# Reading a Nanobody Interface, One Substitution at a Time

The surface this binder covers is a mixed one. Helices offer acidic and basic side chains close together, neighboring strands add a charged and greasy edge, and a hydrophobic pocket sits to one side. The target is a NIPSNAP family containing protein from Microbacteriaceae, and the binder is a nanobody, a single antibody domain that makes contact mainly through three loops, CDR1, CDR2 and CDR3.

Target sequence: MVVPEDRTVMLRRYRLADGTADEFVAWWRARILPLRAAAGFRVDWAYLDRENETFTWMVSYPGGRADFEAAEDTYSSSPERAAAIAVAPPLRDASVGYPERVV

Starting binder sequence: EVQLVESGGGLVQAGESLRLSCAASGSISGIYRMGWYRQPPGKQREGVAAISSDGYTSYAESVKGRFAISKANAKNTVYLQMNSLRPEDTAVYYCKVNALLNNYWGQGTQVTVSS

The two are predicted to dock like this:
């Protein structure tokens, strides 16, 4: 029996401001993607839905929920993230979830 | 501009309880984590407790079993019940809210626990 990888996942869903999709993806790829990696996270996937102007992505961290929360607190409080956020394109709306894997 | 407002701090004796509240003055979209931090006199600010949008709670080891975090989603309000207070719990307590791109901080409320 193969044991699933022991990681905690967070799903992030954004509604983008009108006409900002290319700018948002360029910013996210240039700033957020490498910062998450440097902080020990894995970006499992990221998708842009142009018709609905939404950007959805999943990020994971090794171990359980407590490990994830500690890493997220450190990352979200870092000066490097603050600098990236200072030039972020605007969002209309957003949600965060902690889904369970089913396949 | 959204502001976080803490209330419920004060001066109490060791062994007593306090309940802190933190409410947003406006709408914040995309909240996924709310929490409490504290800065003891002459020390760095440290995390105390947090609650995520799915209800998961985390606590600093020094407060486990004594403090309880909760939220009222309809009011965008987070609470910290602090029981069995000790002099070392003396600090300025700050509310923090993580929304997607933004973090918001309260102004702080003083909690002083006399021996």
């Amino acid at each position: 029996m193969v044991v699933p990888e022991d990681r905690t996942v967070m799903l992030r869903r954004y509604r983008l401001a009108d006409g900002t999709a290319d700018e948002f993806v360029a910013w996210w790829r240039a700033r957020i993607l490498p910062l998450r990696a440097a902080a020990g996270f894995r970006v499992d996937w990221a998708y842009l839905d142009r018709e609905n102007e939404t950007f959805t992505w999943m990020v994971s961290y090794p171990g359980g929920r407590a490990d994830f929360e500690a890493a997220e607190d450190t990352y979200s409080s870092s000066p490097e993230r603050a600098a990236a956020i200072a030039v972020a394109p605007p969002l209309r709306d957003a949600s965060v979830g902690y889904p369970e894997r089913v396949v | 501009e959204v502001q976080l407002v803490e209330s419920g701090g004060g001066l109490v004796q060791a062994g007593e309880s306090l309940r802190l509240s933190c409410a947003a003055s406006g709408s914040i979209s995309g909240i996924y984590r709310m929490g409490w931090y504290r800065q003891p006199p002459g020390k760095q600010r440290e995390g105390v407790a947090a609650i995520s949008s799915d209800g998961y709670t985390s606590y600093a080891e020094s407060v486990k079993g004594r403090f309880a975090i909760s939220k009222a989603n309809a009011k965008n309000t987070v609470y910290l019940q602090m029981n069995s207070l000790r002099p070392e719990d003396t600090a300025v307590y700050y509310c923090k809210v993580n929304a997607l791109l933004n973090n918001y901080w309260g102004q702080g409320t003083q909690v002083t626990v006399s021996s």

Residues are numbered sequentially along each chain. Every structure and outcome here comes from a structure prediction model, and nobody has measured binding.

In the starting model, the binder's CDR1 places Arg33 against the target's acidic Glu69 and Asp73, while Tyr32 lies on the target's Met10 and Val96 and hydrogen-bonds to Glu72. In CDR2, Asp54 pairs with the target's Arg65, and Tyr56 packs nearby. In CDR3, Leu101 fills a greasy pocket formed by the target's Trp27, Ile85 and Leu91. Each round tests substitutions on the incumbent, the best design so far.

## Round 1: Ser29 and Leu100

The substitutions are tryptophan in place of Ser29 in CDR1 and tryptophan in place of Leu100 in CDR3. Ser29 hydrogen-bonds to the target's Asp93. Leu100 packs on the target's Leu91 and Ala94, and its backbone bonds to Arg12. Is this double variant expected to keep, gain or lose binding to the target?

Result: Likely to keep it, with no clear change predicted, so the incumbent stays. Trp100 holds the old contacts and adds Arg92 and Asp93, but Trp29 finds no lasting partner and the binder's Asn98 loses its bond to Ser76. The larger surface at 100 is perhaps offset by the lost polar contacts.

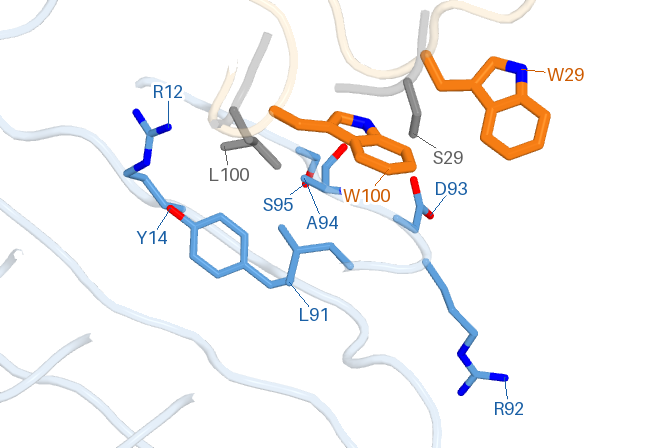
Tryptophan in place of Ser29 and Leu100, with the old side chains in gray, the new ones in orange and target residues including Arg12, Leu91, Asp93 and Ala94 in blue. Dashes in these pictures mark polar contacts in a single prediction; only those that persist from model to model count as bonds in the text.

## Round 2: Tyr32 and Asn103

The substitutions are glutamate in place of Tyr32 in CDR1 and phenylalanine in place of Asn103 in CDR3. Tyr32 touches the target's Met10, Val96 and Glu72, while Asn103 hydrogen-bonds to the backbone of Ser76. How would binding to the target shift if the binder took on both?

Result: It would probably strengthen, and this variant becomes the incumbent. Glu32 forms a salt bridge with the target's Arg12 and still packs on Val96, though it sits near the like-charged Glu72. Phe103 packs on Ser76 and Arg81. The new charge pair may help, but the substitutions arrive together, so neither can claim the predicted gain.

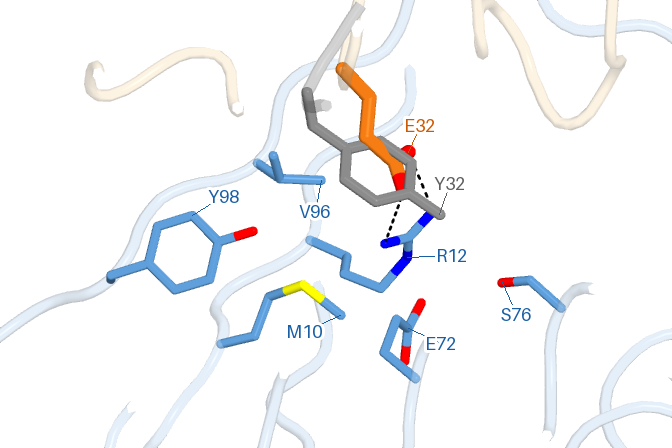
Glutamate in place of Tyr32, shown with the target's Met10, Arg12, Glu72 and Val96.

## Round 3: Arg33 and Asn102

The substitutions are lysine in place of Arg33 in CDR1 and arginine in place of Asn102 in CDR3. In the incumbent, Arg33 forms a salt bridge with the target's Asp73, and Asn102 only grazes Ile85. Is the pair expected to increase the affinity of the binder for the target?

Result: Yes, an increase is expected, and this variant becomes the incumbent. Lys33 keeps the positive charge and pairs with Glu69 as well as Asp73. Arg102 packs on Ile85 and hydrogen-bonds to its backbone, and the binder's Ser52 regains a bond to Arg65. The fuller set of polar contacts is a plausible reason, shared between the substitutions.

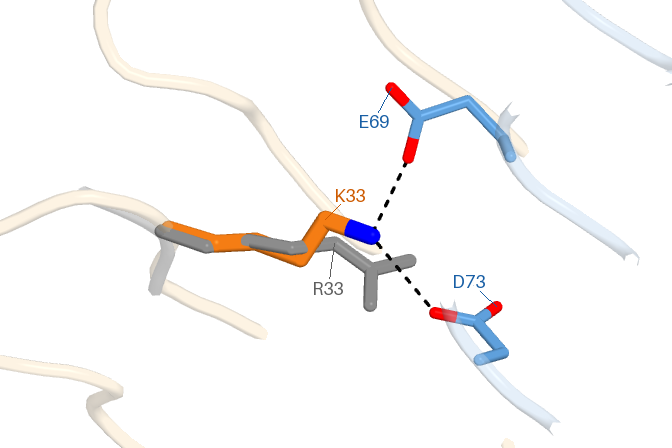
Lysine in place of Arg33, shown with the target's Glu69 and Asp73.

## Round 4: Ser52 and Leu101

The substitutions are aspartate in place of Ser52 in CDR2 and serine in place of Leu101 in CDR3. Ser52 hydrogen-bonds to the target's Arg65. Leu101 packs on Tyr14, Ile85 and Leu91, and its backbone bonds to Arg81. Is this variant likely to keep, gain or lose binding to the target?

Result: Likely to lose binding, by a large margin, so the incumbent stays. The model no longer settles on a reliable placement, which leaves no new contacts to read. One likely contributor is that serine is too small and polar to replace leucine in a greasy pocket.

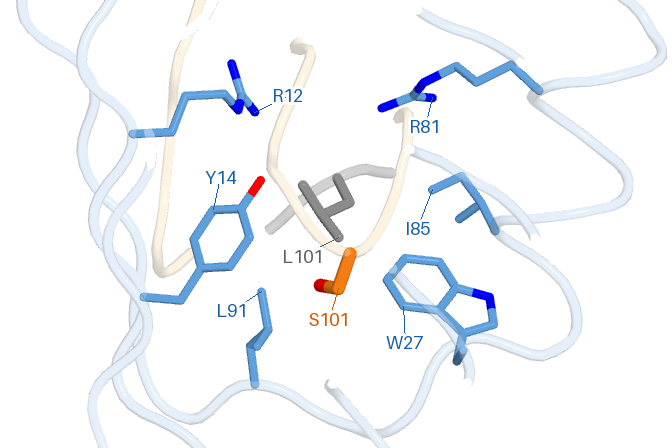
Serine in place of Leu101, laid onto the earlier design's pose beside the target's Tyr14, Trp27, Ile85 and Leu91.

## Round 5: Gly30 and Asp54

The substitutions are proline in place of Gly30 in CDR1 and alanine in place of Asp54 in CDR2. Gly30 lies just within reach of the target's Asp93 and Ala94. Asp54 forms a salt bridge with Arg65 and packs on Tyr98. How would binding to the target shift?

Result: It would likely weaken, and severely, so the incumbent stays. Again the predicted complex has no dependable arrangement. Alanine carries no charge to pair with Arg65, which may be part of the problem, but the proline's share cannot be separated.

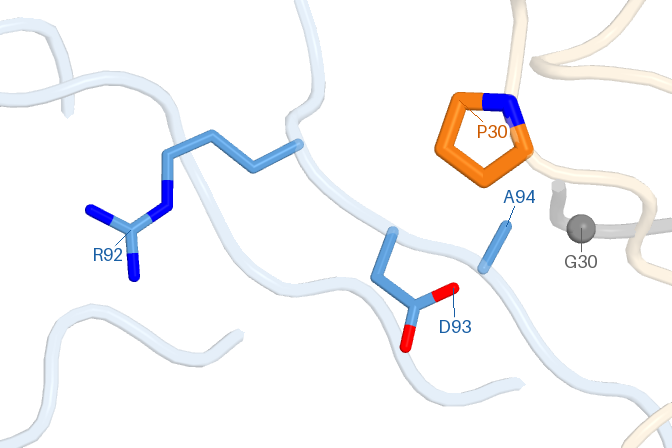
Proline in place of Gly30, shown with the target's Arg92, Asp93 and Ala94.

## Round 6: Glu32 and Phe103

The substitutions are leucine in place of Glu32 in CDR1 and glycine in place of Phe103 in CDR3. Glu32 pairs with the target's Arg12, packs on Val96 and sits near Glu72. Phe103 packs on Ser76. Is the double variant expected to increase the affinity of the binder for the target?

Result: No; a decrease is expected, and the incumbent stays. Leu32 packs on Ala94, Ser95 and Val96, but it has no charge to offer Arg12. Gly103, without a side chain, makes no lasting contact. Both losses could contribute.

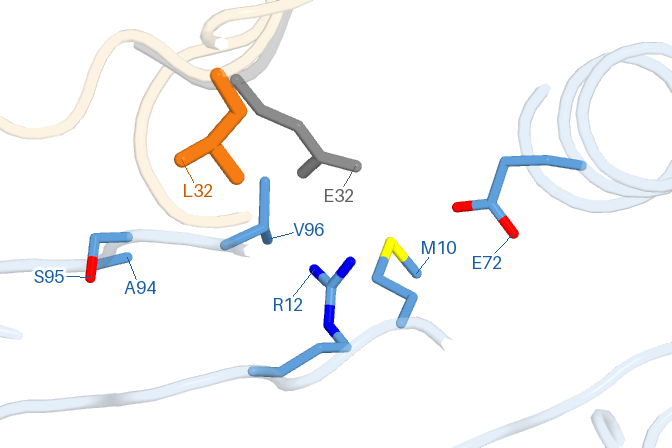
Leucine in place of Glu32, shown with the target's Arg12, Glu72, Ala94 and Val96.

## Round 7: Gly30 and Tyr56

The substitutions are phenylalanine in place of Gly30 in CDR1 and proline in place of Tyr56 in CDR2. Gly30 sits at the margin of the target's Asp93 and Ala94, while Tyr56 packs on Arg65 and Glu69. Should we expect this variant to keep, gain or lose binding?

Result: Likely to lose binding, and heavily, so the incumbent stays. The model gives no trustworthy pose. Proline lacks tyrosine's broad aromatic ring, a possible cause, though the bulky residue at 30 may matter too.

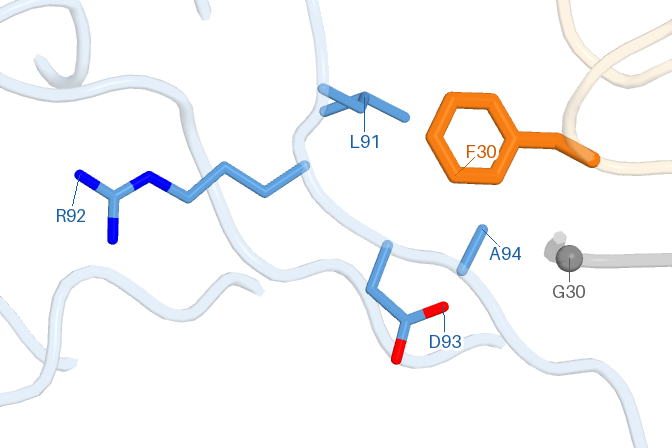
Phenylalanine in place of Gly30, shown with the target's Leu91, Arg92, Asp93 and Ala94.

## Round 8: Tyr56 and Phe103

The substitutions are arginine in place of Tyr56 in CDR2 and tryptophan in place of Phe103 in CDR3. Tyr56 packs on the target's Arg65 and Glu69, and Phe103 packs on Ser76. How would binding to the target shift if the binder took on these larger side chains?

Result: It would likely weaken, so the incumbent stays. Arg56 gains a salt bridge with Glu69 but sits close to Arg65, and that meeting of positive charges may be costly. Trp103 exchanges its packing for a hydrogen bond to the backbone of Ser76. Elsewhere, the binder's Lys33 loses Glu69 and Ser52 loses Arg65.

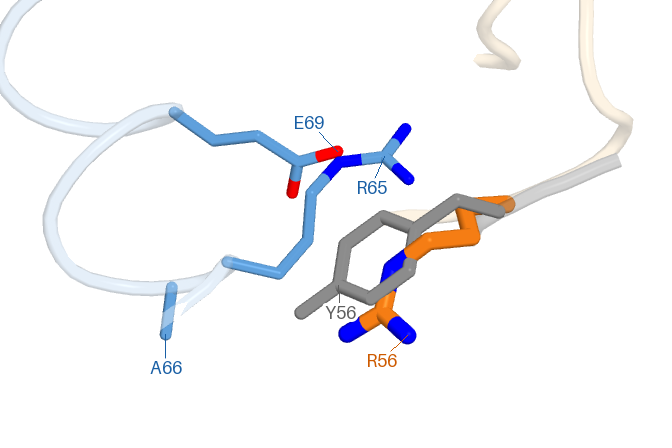
Arginine in place of Tyr56, shown with the target's Arg65, Ala66 and Glu69.

## Round 9: Glu32 and Arg102

The substitutions are isoleucine in place of Glu32 in CDR1 and isoleucine in place of Arg102 in CDR3. Glu32 pairs with the target's Arg12 and packs on Val96. Arg102 packs on Ile85 and hydrogen-bonds to its backbone. Is greasiness at these positions expected to increase affinity?

Result: No; a large decrease is expected, and the incumbent stays. Ile32 keeps only Val96, and Ile102 finds no stable partner. New hydrogen bonds from Ser29, Gly30 and Ser52 do not rescue the prediction. Isoleucine cannot replace the charged and polar contacts, which probably matters here.

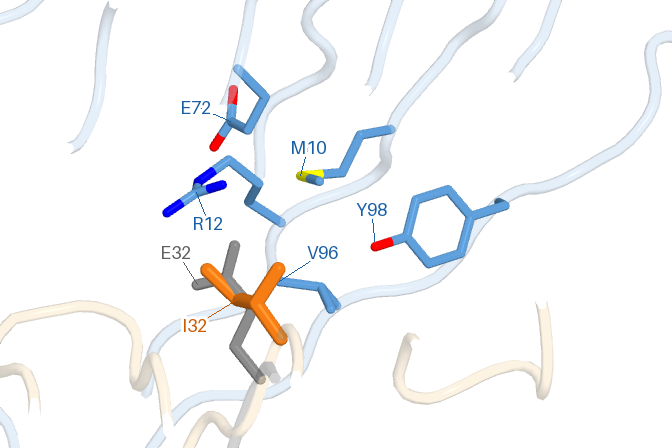
Isoleucine in place of Glu32, shown with the target's Met10, Arg12, Glu72 and Val96.

## Round 10: Glu32 and Ser53

The substitutions are tryptophan in place of Glu32 in CDR1 and glycine in place of Ser53 in CDR2. Glu32 pairs with the target's Arg12 and packs on Val96, while Ser53 hydrogen-bonds to the backbone of Val96. Is the variant likely to keep, gain or lose binding?

Result: Likely to lose binding, again by a wide margin, so the incumbent stays. Trp32 still packs on Val96 but loses the charge pair, Gly53 has no side chain with which to bond, and Lys33 lets go of Asp73. The missing negative charge at 32 is a reasonable suspect, not an isolated cause.

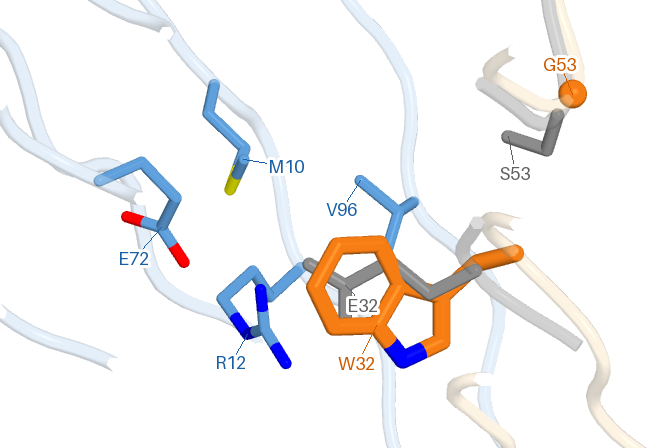
Tryptophan in place of Glu32 and glycine in place of Ser53, shown with the target's Met10, Arg12, Glu72 and Val96.

## Round 11: Leu100 and Phe103

The substitutions are phenylalanine in place of Leu100 and glycine in place of Phe103, both in CDR3. Leu100 packs on the target's Asp93 and Ala94, and Phe103 packs on Ser76. How would binding to the target shift?

Result: It would likely weaken, and the incumbent stays. Phe100 keeps Asp93 but loses Ala94, while Gly103 makes no lasting contact. Ser29 recovers a hydrogen bond to Asp93, without enough predicted benefit to compensate. Loss of the aromatic side chain at 103 may contribute.

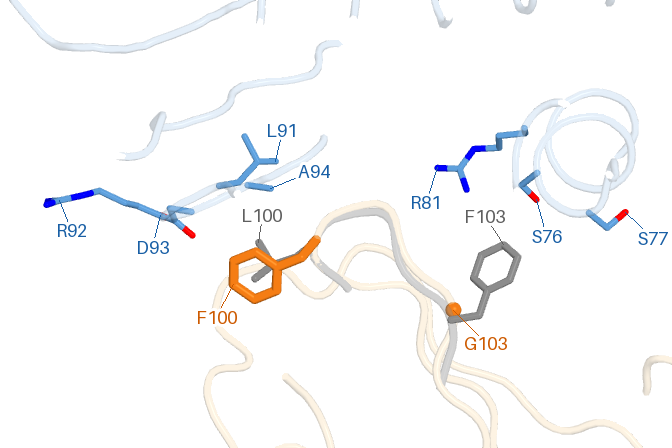
Phenylalanine in place of Leu100 and glycine in place of Phe103, shown with the target's Ser76, Arg81, Asp93 and Ala94.

## Round 12: Asp54 and Tyr56

The substitutions are glutamate in place of Asp54 and lysine in place of Tyr56, both in CDR2. Asp54 forms a salt bridge with the target's Arg65 and packs on Tyr98. Tyr56 packs on Arg65 and Glu69. Is this variant expected to increase the affinity of the binder for the target?

Result: No; a large decrease is expected, so the incumbent stays. The model cannot place the binder with any certainty. Glutamate preserves the negative charge but is longer, while lysine brings a positive charge to a site beside Arg65. Either change could plausibly hurt.

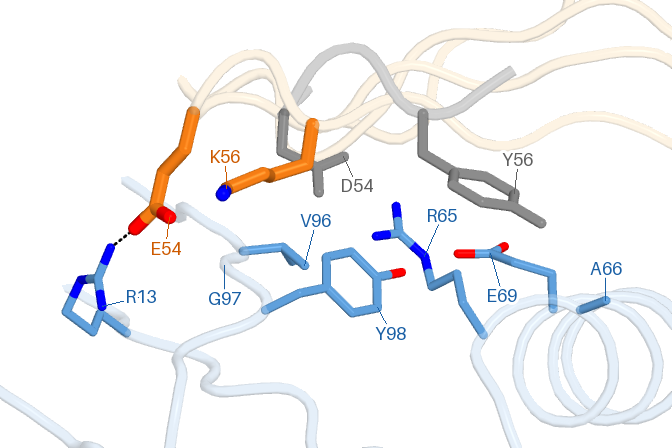
Glutamate in place of Asp54 and lysine in place of Tyr56, shown with the target's Arg65, Glu69, Val96 and Tyr98.

## Round 13: Gly30 and Ser52

The substitutions are serine in place of Gly30 in CDR1 and arginine in place of Ser52 in CDR2. Gly30 makes only marginal contact with the target's Asp93 and Ala94, and Ser52 hydrogen-bonds to Arg65. Would this variant keep, gain or lose binding?

Result: Likely to keep it, with roughly level binding predicted, so the incumbent stays. Ser30 hydrogen-bonds to the backbone of Ala94, and Ser29 bonds to Asp93. Arg52 pairs with Glu69 but sits near the like-charged Arg65, while Lys33 loses its own link to Glu69. These gains and losses may roughly cancel.

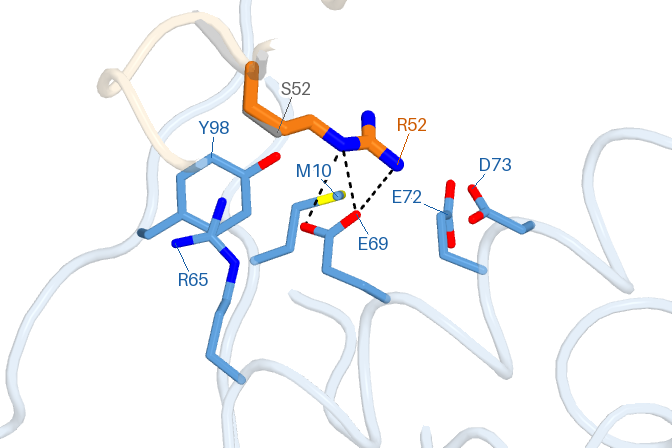
Arginine in place of Ser52, shown with the target's Arg65, Glu69, Asp73 and Tyr98.

## Round 14: Lys33 and Ser52

The substitutions are arginine in place of Lys33 in CDR1 and threonine in place of Ser52 in CDR2. Lys33 forms salt bridges with the target's Glu69 and Asp73, and Ser52 hydrogen-bonds to Arg65. How would binding to the target shift with such conservative changes?

Result: It would likely weaken, and the incumbent stays. Yet Arg33 keeps both acidic partners, Thr52 keeps Arg65, and Phe103 even adds packing on Arg81. The contacts do not explain this predicted loss.

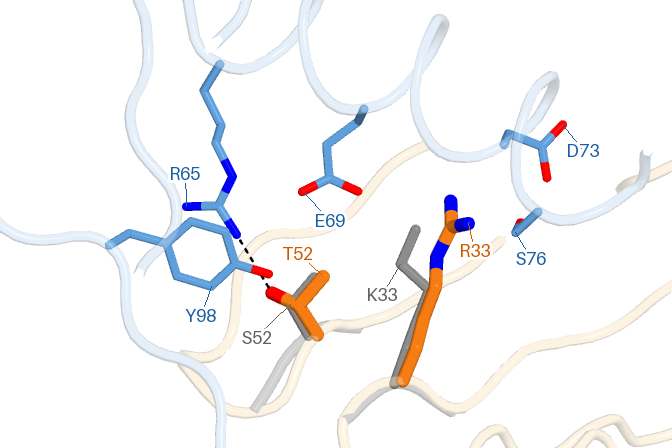
Arginine in place of Lys33 and threonine in place of Ser52, shown with the target's Arg65, Glu69 and Asp73.

## Round 15: Gly30 and Leu101

The substitutions are leucine in place of Gly30 in CDR1 and threonine in place of Leu101 in CDR3. Gly30 skims the target's Asp93 and Ala94. Leu101 packs on Tyr14, Ile85 and Leu91, and its backbone bonds to Arg81. Is the exchange expected to increase affinity?

Result: No; a decrease is expected, so the incumbent stays. Leu30 packs on Asp93 and Ala94, but Thr101 has only a slight brush with Ile85, and Arg102 loses its contacts with that residue. Threonine is smaller and more polar than leucine, a likely reason the greasy pocket is less well filled.

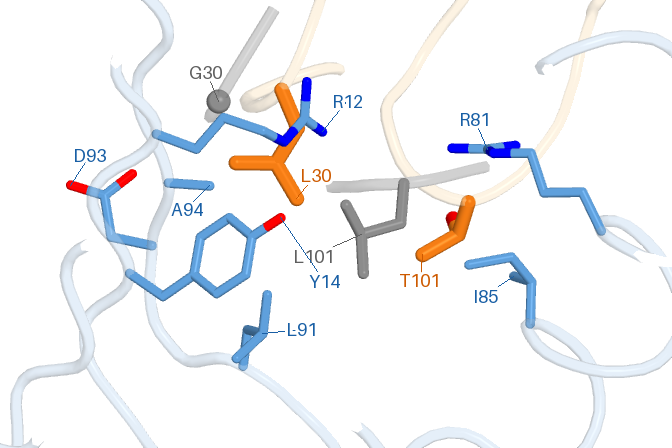
Leucine in place of Gly30 and threonine in place of Leu101, shown with the target's Tyr14, Ile85, Leu91 and Ala94.

## Round 16: Asp54 and Leu101

The substitutions are methionine in place of Asp54 in CDR2 and tyrosine in place of Leu101 in CDR3. Asp54 pairs with the target's Arg65 and packs on Tyr98. Leu101 packs on Tyr14, Ile85 and Leu91. Is this variant likely to keep, gain or lose binding to the target?

Result: Likely to lose binding, by a large margin, so the incumbent stays. The binder shifts on the surface. Met54 packs along Leu11 and Ser95 through Gly97, and Tyr101 reaches Ala88 and the backbone of Pro89 while keeping Ile85. Methionine cannot form the lost charge pair with Arg65, which may help explain the result, though the bulkier Tyr101 is also a candidate.

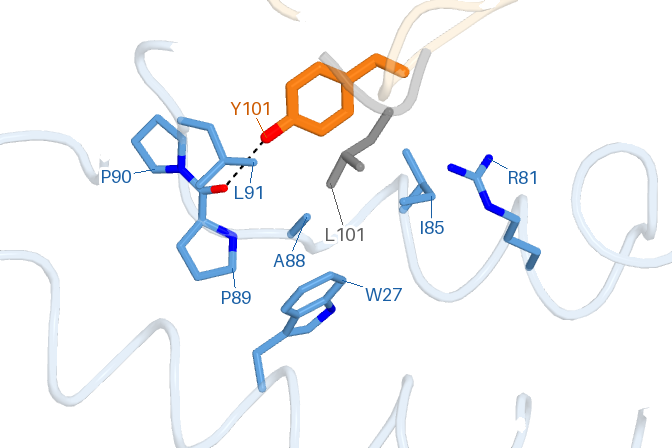
Tyrosine in place of Leu101, shown with the target's Trp27, Ile85, Ala88, Pro89 and Leu91.

## The design that remains

The best design is the incumbent from Round 3. It carries Glu32, Lys33, Arg102 and Phe103, and its predicted binding is far stronger than the starting design's.

Final binder sequence: EVQLVESGGGLVQAGESLRLSCAASGSISGIEKMGWYRQPPGKQREGVAAISSDGYTSYAESVKGRFAISKANAKNTVYLQMNSLRPEDTAVYYCKVNALLRFYWGQGTQVTVSS

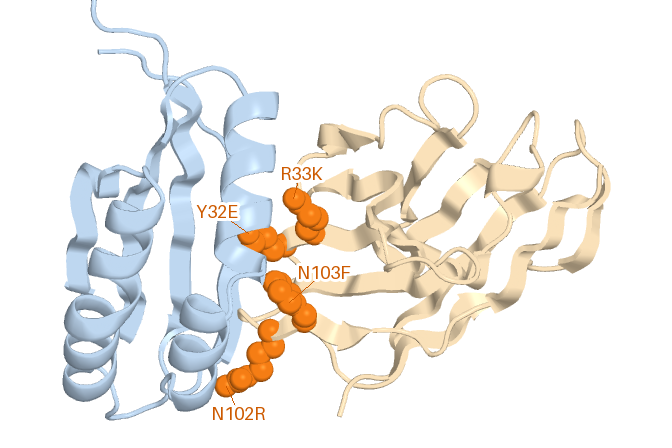
The whole final complex, with the target in pale blue, the binder in pale orange and the side chains that differ from the start as orange spheres.

## What this target wants from a binder

The predictions favor matching charge with charge. Position 32 suits glutamate, facing the target's Arg12; leucine, isoleucine and tryptophan there all accompany predicted losses. Position 33 wants a positive charge facing Glu69 and Asp73, with lysine favored over arginine, although each comparison includes another substitution. Position 54 favors aspartate opposite Arg65: alanine, glutamate and methionine all appear in variants with large predicted losses.

Greasy and aromatic contacts complete the interface. Position 101 favors leucine in the pocket around Ile85 and Leu91, since serine, threonine and tyrosine all coincide with losses. Position 56 favors tyrosine, and added positive charge near Arg65 looks unwise. Position 103 favors phenylalanine over glycine or tryptophan, while arginine at 102 looks better than isoleucine. Leucine serves well at 100, where tryptophan appears tolerable.

Small residues suit the edges. Glycine or serine is acceptable at 30, while larger residues or proline accompany losses. Serine is a sound choice at 52, where arginine seems tolerated, and at 53, where its side chain can bond to the target's backbone. Because every round changes two positions, these remain preferences to test, not isolated effects.